A histidine on a helix of the target, with a second histidine one turn away and lysines on either side, marked the site on this ArsR family transcriptional regulator from Halobacteria. The binder was a helical minibinder of 93 residues. Every complex described here was modeled, and every binding outcome was predicted from those models, not measured.

Target sequence: MSVEEQLTDTQREVVEVLREGRATPQHIEQNTTIPSKHAVQHHLKELRLADVVIKVNTGLYELSDEFDN

Starting binder sequence: SLEDFREALKLYLTARQDYLNLLVDAKSVESTPYVERLLREVKTALDQIEAIVAQSEGADLARVKALYKRVETLGDKIFAAFEAYEEAVEAAQ

Folding the sequences together gives this model.
Amino acid sequence: MSVEEQLTDTQREVVEVLREGRATPQHIEQNTTIPSKHAVQHHLKELRLADVVIKVNTGLYELSDEFDN
Amino acid sequence: SLEDFREALKLYLTARQDYLNLLVDAKSVESTPYVERLLREVKTALDQIEAIVAQSEGADLARVKALYKRVETLGDKIFAAFEAYEEAVEAAQ
Repeated sequence: MSVEEQLTDTQREVVEVLREGRATPQHIEQNTTIPSKHAVQHHLKELRLADVVIKVNTGLYELSDEFDN
Repeated sequence: SLEDFREALKLYLTARQDYLNLLVDAKSVESTPYVERLLREVKTALDQIEAIVAQSEGADLARVKALYKRVETLGDKIFAAFEAYEEAVEAAQ
């Protein structure tokens, strides 16, 4: 089972926003059903630990190359 | 009003989950006295929101919104501290 198949529905929402390009937690909050910026930041931390998301710099995130393929 | 109560309850539940997530995230970093103090301030604000929401349809939505904004501001500071810690760890590698 692929990492993508193991994602929660909320994690999939975050990934779908990031498929369009780099995004801030605020942008992700505005484009998902996630109720707060801090909840987004928490999910980004989980996705980073799973190597799905990487941090480009403070406050900016994108999908990892290994996952986006 | 019932609409006010529903919105105040939504803000409470969001803030409560954000607080619980912050506690989990703080365990993955080396918490400092500064972060510990900020977490206590979030808990204090959350408890105040809870007390207002407990009034049900009598809940003062404007006050809940003000306390929620404080939770947001405190959370921003906590996440900034998490980012600083991560940057320090990366630089040491």

The histidine was target H38, and its neighbor was H42. On the binder's first helix, T14 lay against target P35, D18 hydrogen-bonded to target S36, and N21, D25 and S28 together covered target H42 and K45. On its third helix, D76 and F79 met target H38, while E83 and E86 paired with basic target side chains. Each candidate was made from the running best, initially this design, and compared with it. Substitution positions always refer to the binder.

The first candidate combined D to N at position 18 with Y to F at position 68. D18 had hydrogen-bonded to target S36, and Y68, on the third helix, had only grazed target P35 and S36. Predicted affinity fell sharply, and the binder could not be placed reliably. An amide may be a poorer partner than a carboxylate for the serine hydroxyl, but the two substitutions could not be judged separately.

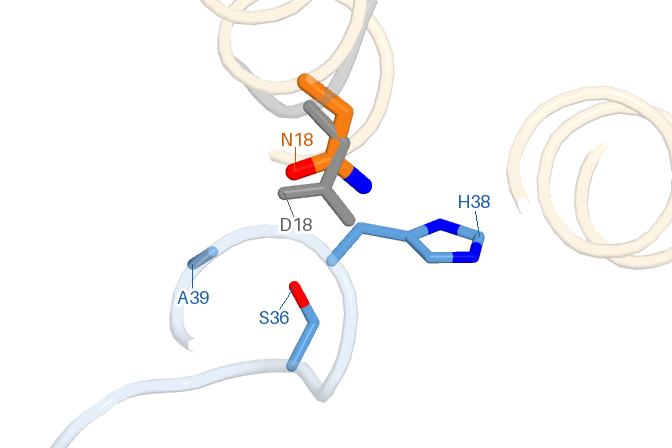
D to N at position 18, with the old side chain in gray, the new one in orange and target S36, H38 and A39 in blue. In every panel, a dashed line is a polar contact in that particular model; only those that persist from model to model count as bonds in the text.

Next came D to Y at position 25, where the aspartate had hydrogen-bonded to target H42 and rested against target K45. Predicted affinity fell. The tyrosine still lay against K45, but the bond to H42 was gone, as was the bond from binder S28 to K45. A small acid probably suited this histidine and lysine pair better than a bulky, neutral ring.

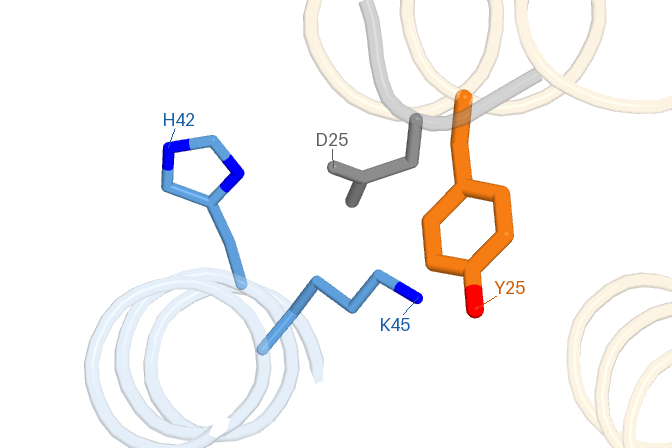
D to Y at position 25, beside target H42 and K45.

The third candidate carried S to G at position 56 and F to W at position 79. S56 sat in a loop with no lasting target contact, whereas F79 had leaned on target H38 and Q41. Predicted affinity rose, and both substitutions entered the running best. W79 kept those partners and also reached target H42 and K45, while binder D25 gained a backbone hydrogen bond with K45. The broader ring was the likelier cause, although an effect of the loop glycine could not be excluded.

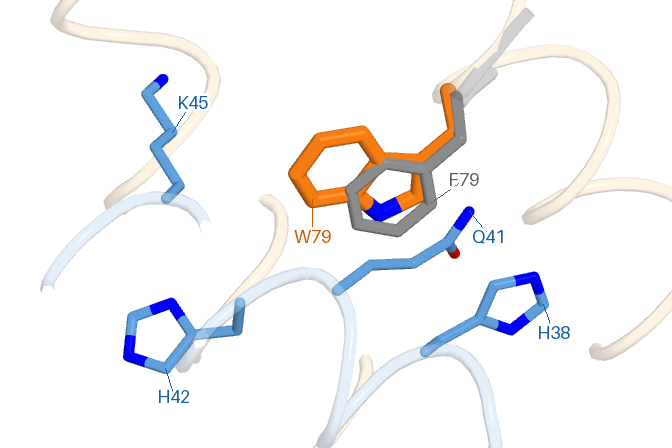
F to W at position 79, with target H38, Q41, H42 and K45.

D to A at position 18 was then paired with E to N at position 86. D18 had bonded to target S36, and E86 had formed salt bridges with target R48 and K55. The result was a steep fall in predicted affinity, with no dependable model of the complex. Removing acids from both ends of the interface plausibly cost it two anchors, though their shares were unknown.

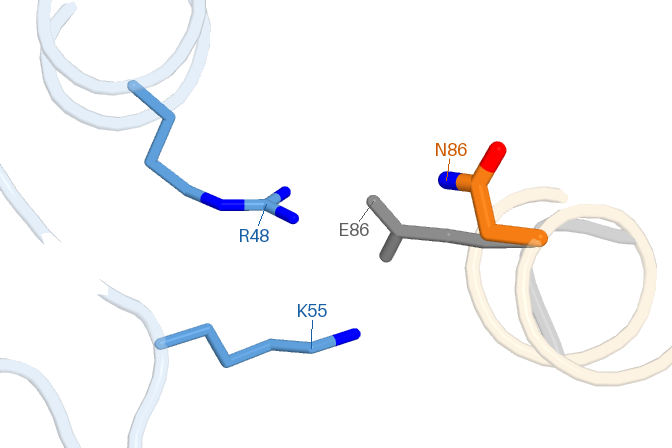
E to N at position 86 near target R48 and K55, with the candidate laid onto the earlier design's pose.

Another candidate joined D to S at position 18 with N to V at position 21, replacing the first-helix residues that had touched target S36 and H42, respectively. Predicted affinity fell a long way. The binder shifted, and neither new residue held a steady contact. Binder D25 also lost its hold on target K45, and binder W79 left target H38. One or both of the original polar side chains may have helped keep the helix in register.

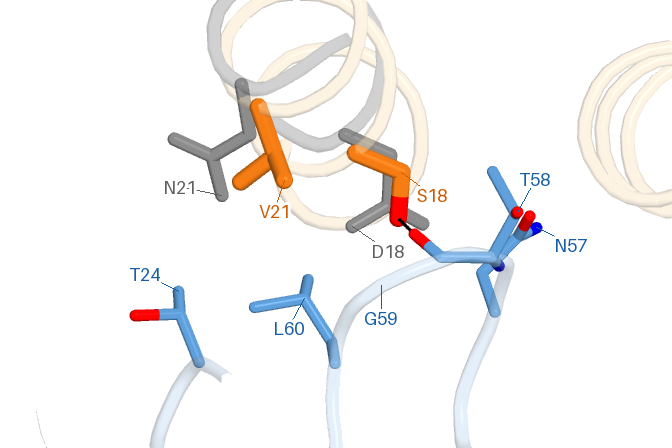
D to S at position 18 and N to V at position 21, with the old binder laid onto the new pose and target T24, N57, T58, G59 and L60 drawn.

The sixth candidate made the substitutions N to G at position 21 and W to L at position 79. N21 had rested on target H42, and W79 had spanned target H38, Q41, H42 and K45. A large fall in predicted affinity followed, and the modeling settled on no trustworthy arrangement. Leucine offers less surface than tryptophan, and glycine tends to loosen a helix, so either could have contributed.

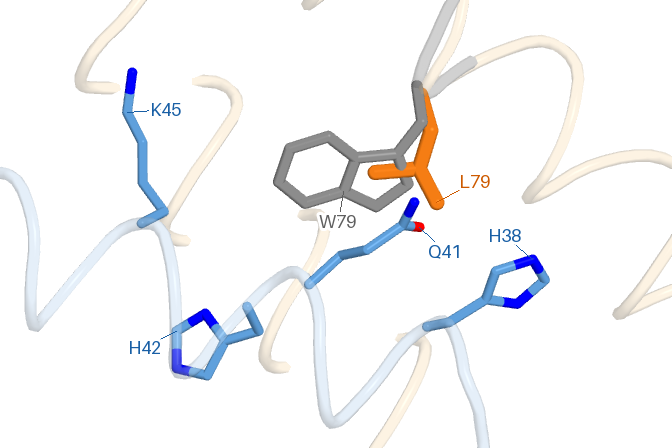
W to L at position 79, facing target H38, Q41, H42 and K45.

D to Y at position 25 returned alongside W to Y at position 79. D25 had engaged target H42 and K45, both also within the reach of W79. Predicted affinity fell heavily. Y25 retained only its packing against K45, Y79 covered only target H38 and Q41, and binder S28 lost its bond to K45. New contacts appeared from binder D18, E83 and E86 to target H38, Y61 and K45, respectively, but apparently did not make up for the losses at the center.

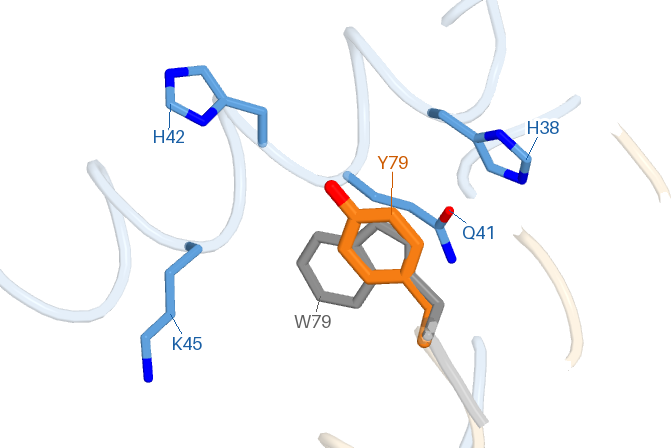
W to Y at position 79, among target H38, Q41, H42 and K45.

On the third helix, W to S at position 79 was tried with E to F at position 83. The tryptophan had lain along the target's histidine-bearing helix, while E83 by now only brushed target K55, T58 and Y61. Predicted affinity fell far below that of the running best, and no reliable complex emerged. Serine could hardly replace the indole surface, and phenylalanine removed a charge near a lysine, but these explanations remained inferences.

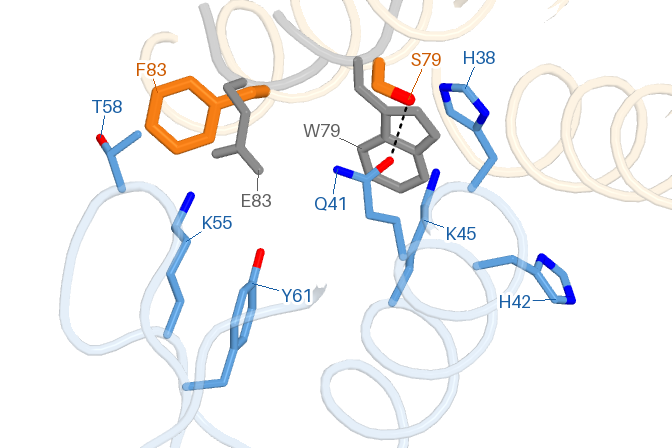
W to S at position 79 and E to F at position 83, with target H38, Q41, H42, K45, K55, T58 and Y61.

The ninth candidate combined N to T at position 21 with Y to M at position 68. N21 had sat against target H42, and Y68 had skimmed target P35 and S36. There was a sharp fall in predicted affinity, and the binder's placement was too uncertain to read contacts from. Threonine, like valine, branches close to the backbone and may have fitted this helical position poorly. Losing the tyrosine could also have disturbed the binder's own packing.

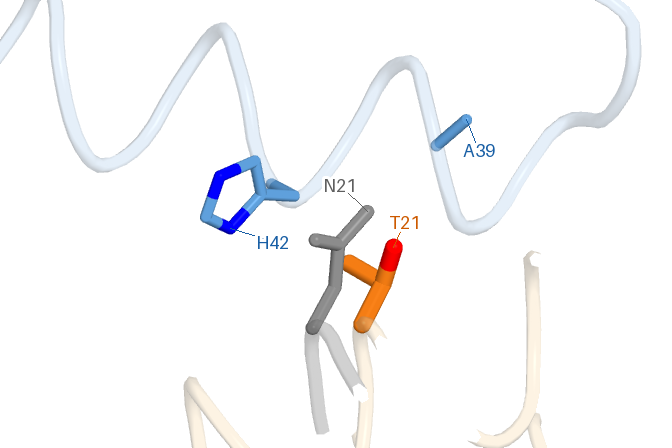
N to T at position 21, near target A39 and H42.

E to D at position 83 came next, shortening the acid that had made only glancing contact with target K55, T58 and Y61. Predicted affinity rose, making this candidate the running best. D83 formed a salt bridge with K55, a pairing the glutamate had shown in the starting design. With the charge unchanged, the gain probably came from geometry, the shorter side chain holding its carboxylate more steadily by the lysine.

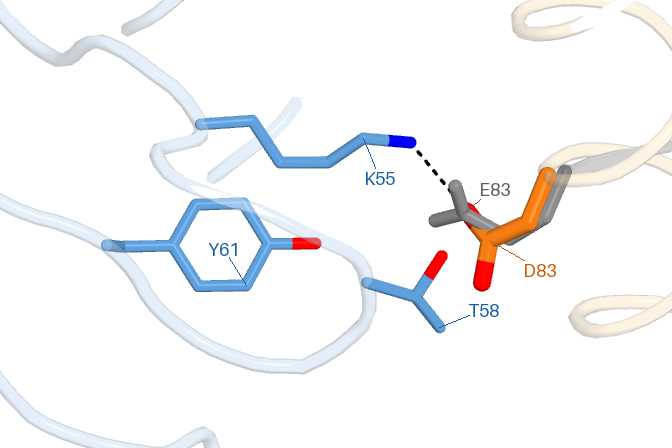
E to D at position 83, beside target K55, T58 and Y61.

The converse exchange, D to E at position 76, lengthened an acid that had made a salt bridge with target K37 and hydrogen bonds with target H38, including a backbone bond. Predicted affinity fell steeply. E76 kept the salt bridge but lost the bonds to H38. Binder W79 also slipped off that histidine, although binder E72 gained a backbone hydrogen bond with it. Charge alone seemed insufficient here, since an extra methylene likely spoiled the fit around H38.

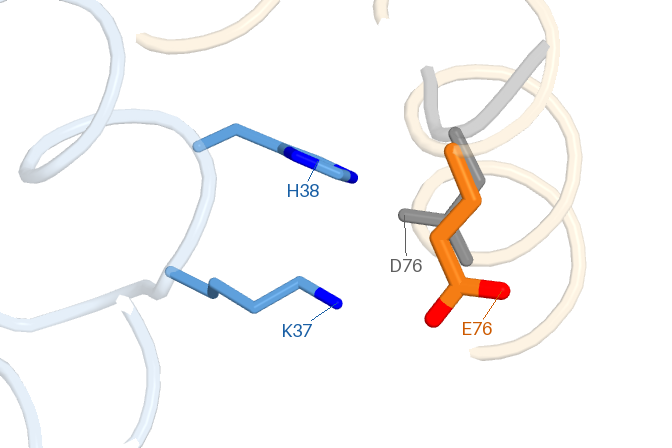
D to E at position 76, with target K37 and H38.

K to Q at position 65 altered a third-helix residue that had no persistent contact with the target. Predicted affinity was essentially unchanged, and the substitution was not kept. The glutamine made no steady contact either, consistent with a position outside the interface.

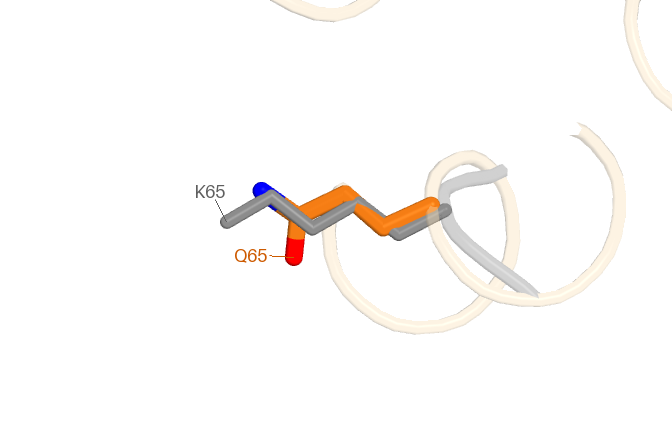
K to Q at position 65, with no target residue close enough to be drawn.

The following candidate carried L to F at position 22 and V to E at position 24, two first-helix positions that had lacked steady target contacts. Predicted affinity rose, and the pair joined the running best. F22 settled against target H38 and E24 lightly touched target H42, while binder W79 gave up both histidines and kept target Q41 and K45. The new ring on H38 was a plausible source of the gain, but the added acid might also have helped near this basic surface.

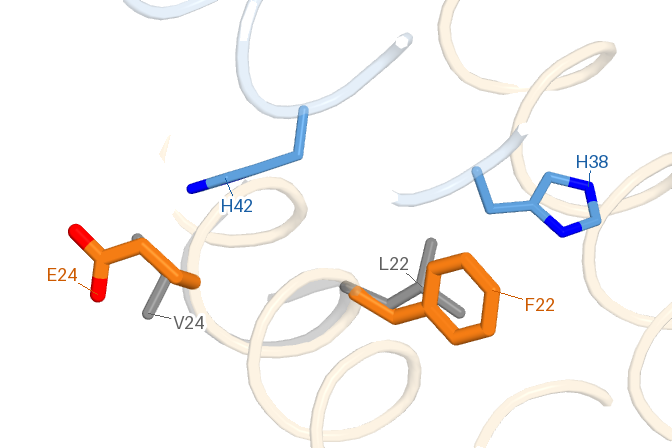
L to F at position 22 and V to E at position 24, with target H38 and H42.

N to Y at position 21 was then combined with E to D at position 87. N21 had contacted target H42, and E87, on the third helix, had hydrogen-bonded to target T58. Predicted affinity held about level, so the running best stood. Y21 spread across target A39, H42 and H43, and D87 kept the bond to T58 while adding a salt bridge with target K55. These richer contacts did not explain the flat result.

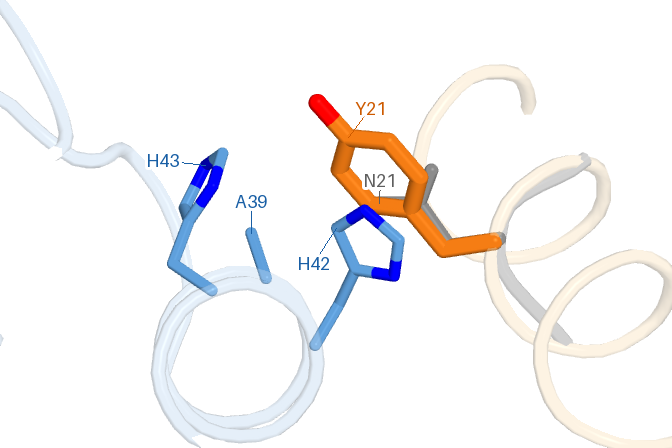
N to Y at position 21, beside target A39, H42 and H43.

N to Y at position 21 was also tried with W to Y at position 79. The asparagine had lain against target H42, and the tryptophan against target Q41 and K45. Predicted affinity scarcely moved, and neither substitution was carried forward. Y21 touched target A39 and H42, while Y79 touched target H38 and Q41. Tyrosine may have sufficed at position 79 once binder F22 was present, or the two substitutions may have offset each other.

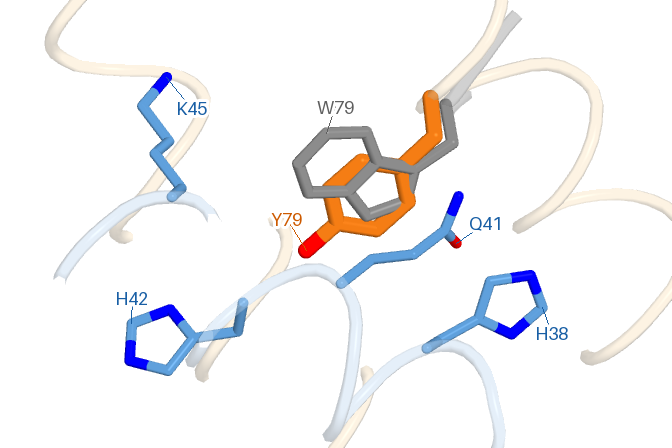
W to Y at position 79, shown with target H38, Q41, H42 and K45.

T to V at position 14 accompanied D to Y at position 25 in a further candidate. T14 had rested on target P35, and D25 had both bonded to and packed against target H42 and K45. Predicted affinity fell by a wide margin. V14 stayed on P35 and Y25 packed against and hydrogen-bonded to K45, but position 25 lost H42, and binder S28 again lost its bond to K45. Binder W79 regained H42, and binder E86 formed a salt bridge with K45. The tyrosine was the likelier cause of the fall, having lowered predicted affinity on its own earlier.

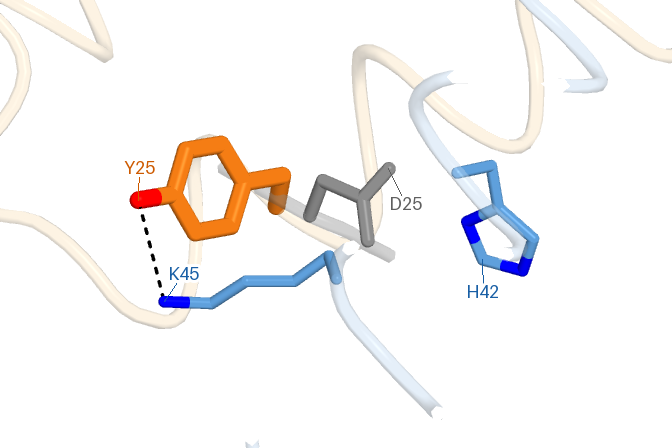
D to Y at position 25, next to target H42 and K45.

The best design overall was the thirteenth candidate, with a predicted affinity far above that of the start and a confidently modeled interface. It carried L to F at position 22, V to E at position 24, S to G at position 56, F to W at position 79 and E to D at position 83.

Final binder sequence: SLEDFREALKLYLTARQDYLNFLEDAKSVESTPYVERLLREVKTALDQIEAIVAQGEGADLARVKALYKRVETLGDKIWAAFDAYEEAVEAAQ

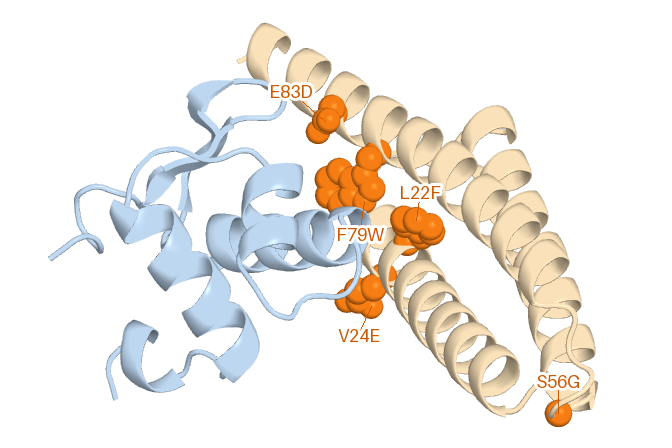
The whole final complex, with the target in pale blue, the binder in pale orange and the side chains that differ from the start as orange spheres.

Overall, the predictions favored aromatic rings against the target's histidine-bearing helix, surrounded by acids of suitable length. The rings were binder F22 on target H38 and binder W79 on target Q41 and K45, with tyrosine tolerated at position 79 in one pairing. Aspartate was preferred at position 25 for target H42 and K45, at position 76 for target K37 and H38, and at position 83 for target K55, each preference supported by a single substitution. Paired substitutions argued less directly for keeping binder D18 by target S36, binder E86 by target R48 and K55, and asparagine or tyrosine at position 21 by target H42. Binder T14, S28 and E87 completed the interface at target P35, K45 and T58, respectively.

The predictions disfavored tyrosine at position 25 and glutamate at position 76, along with combinations that removed D18, put valine, glycine or threonine at position 21, or stripped the ring from position 79. Extra contacts alone did not ensure a rise in predicted affinity, whereas a single methylene in a well-placed acid could move it either way.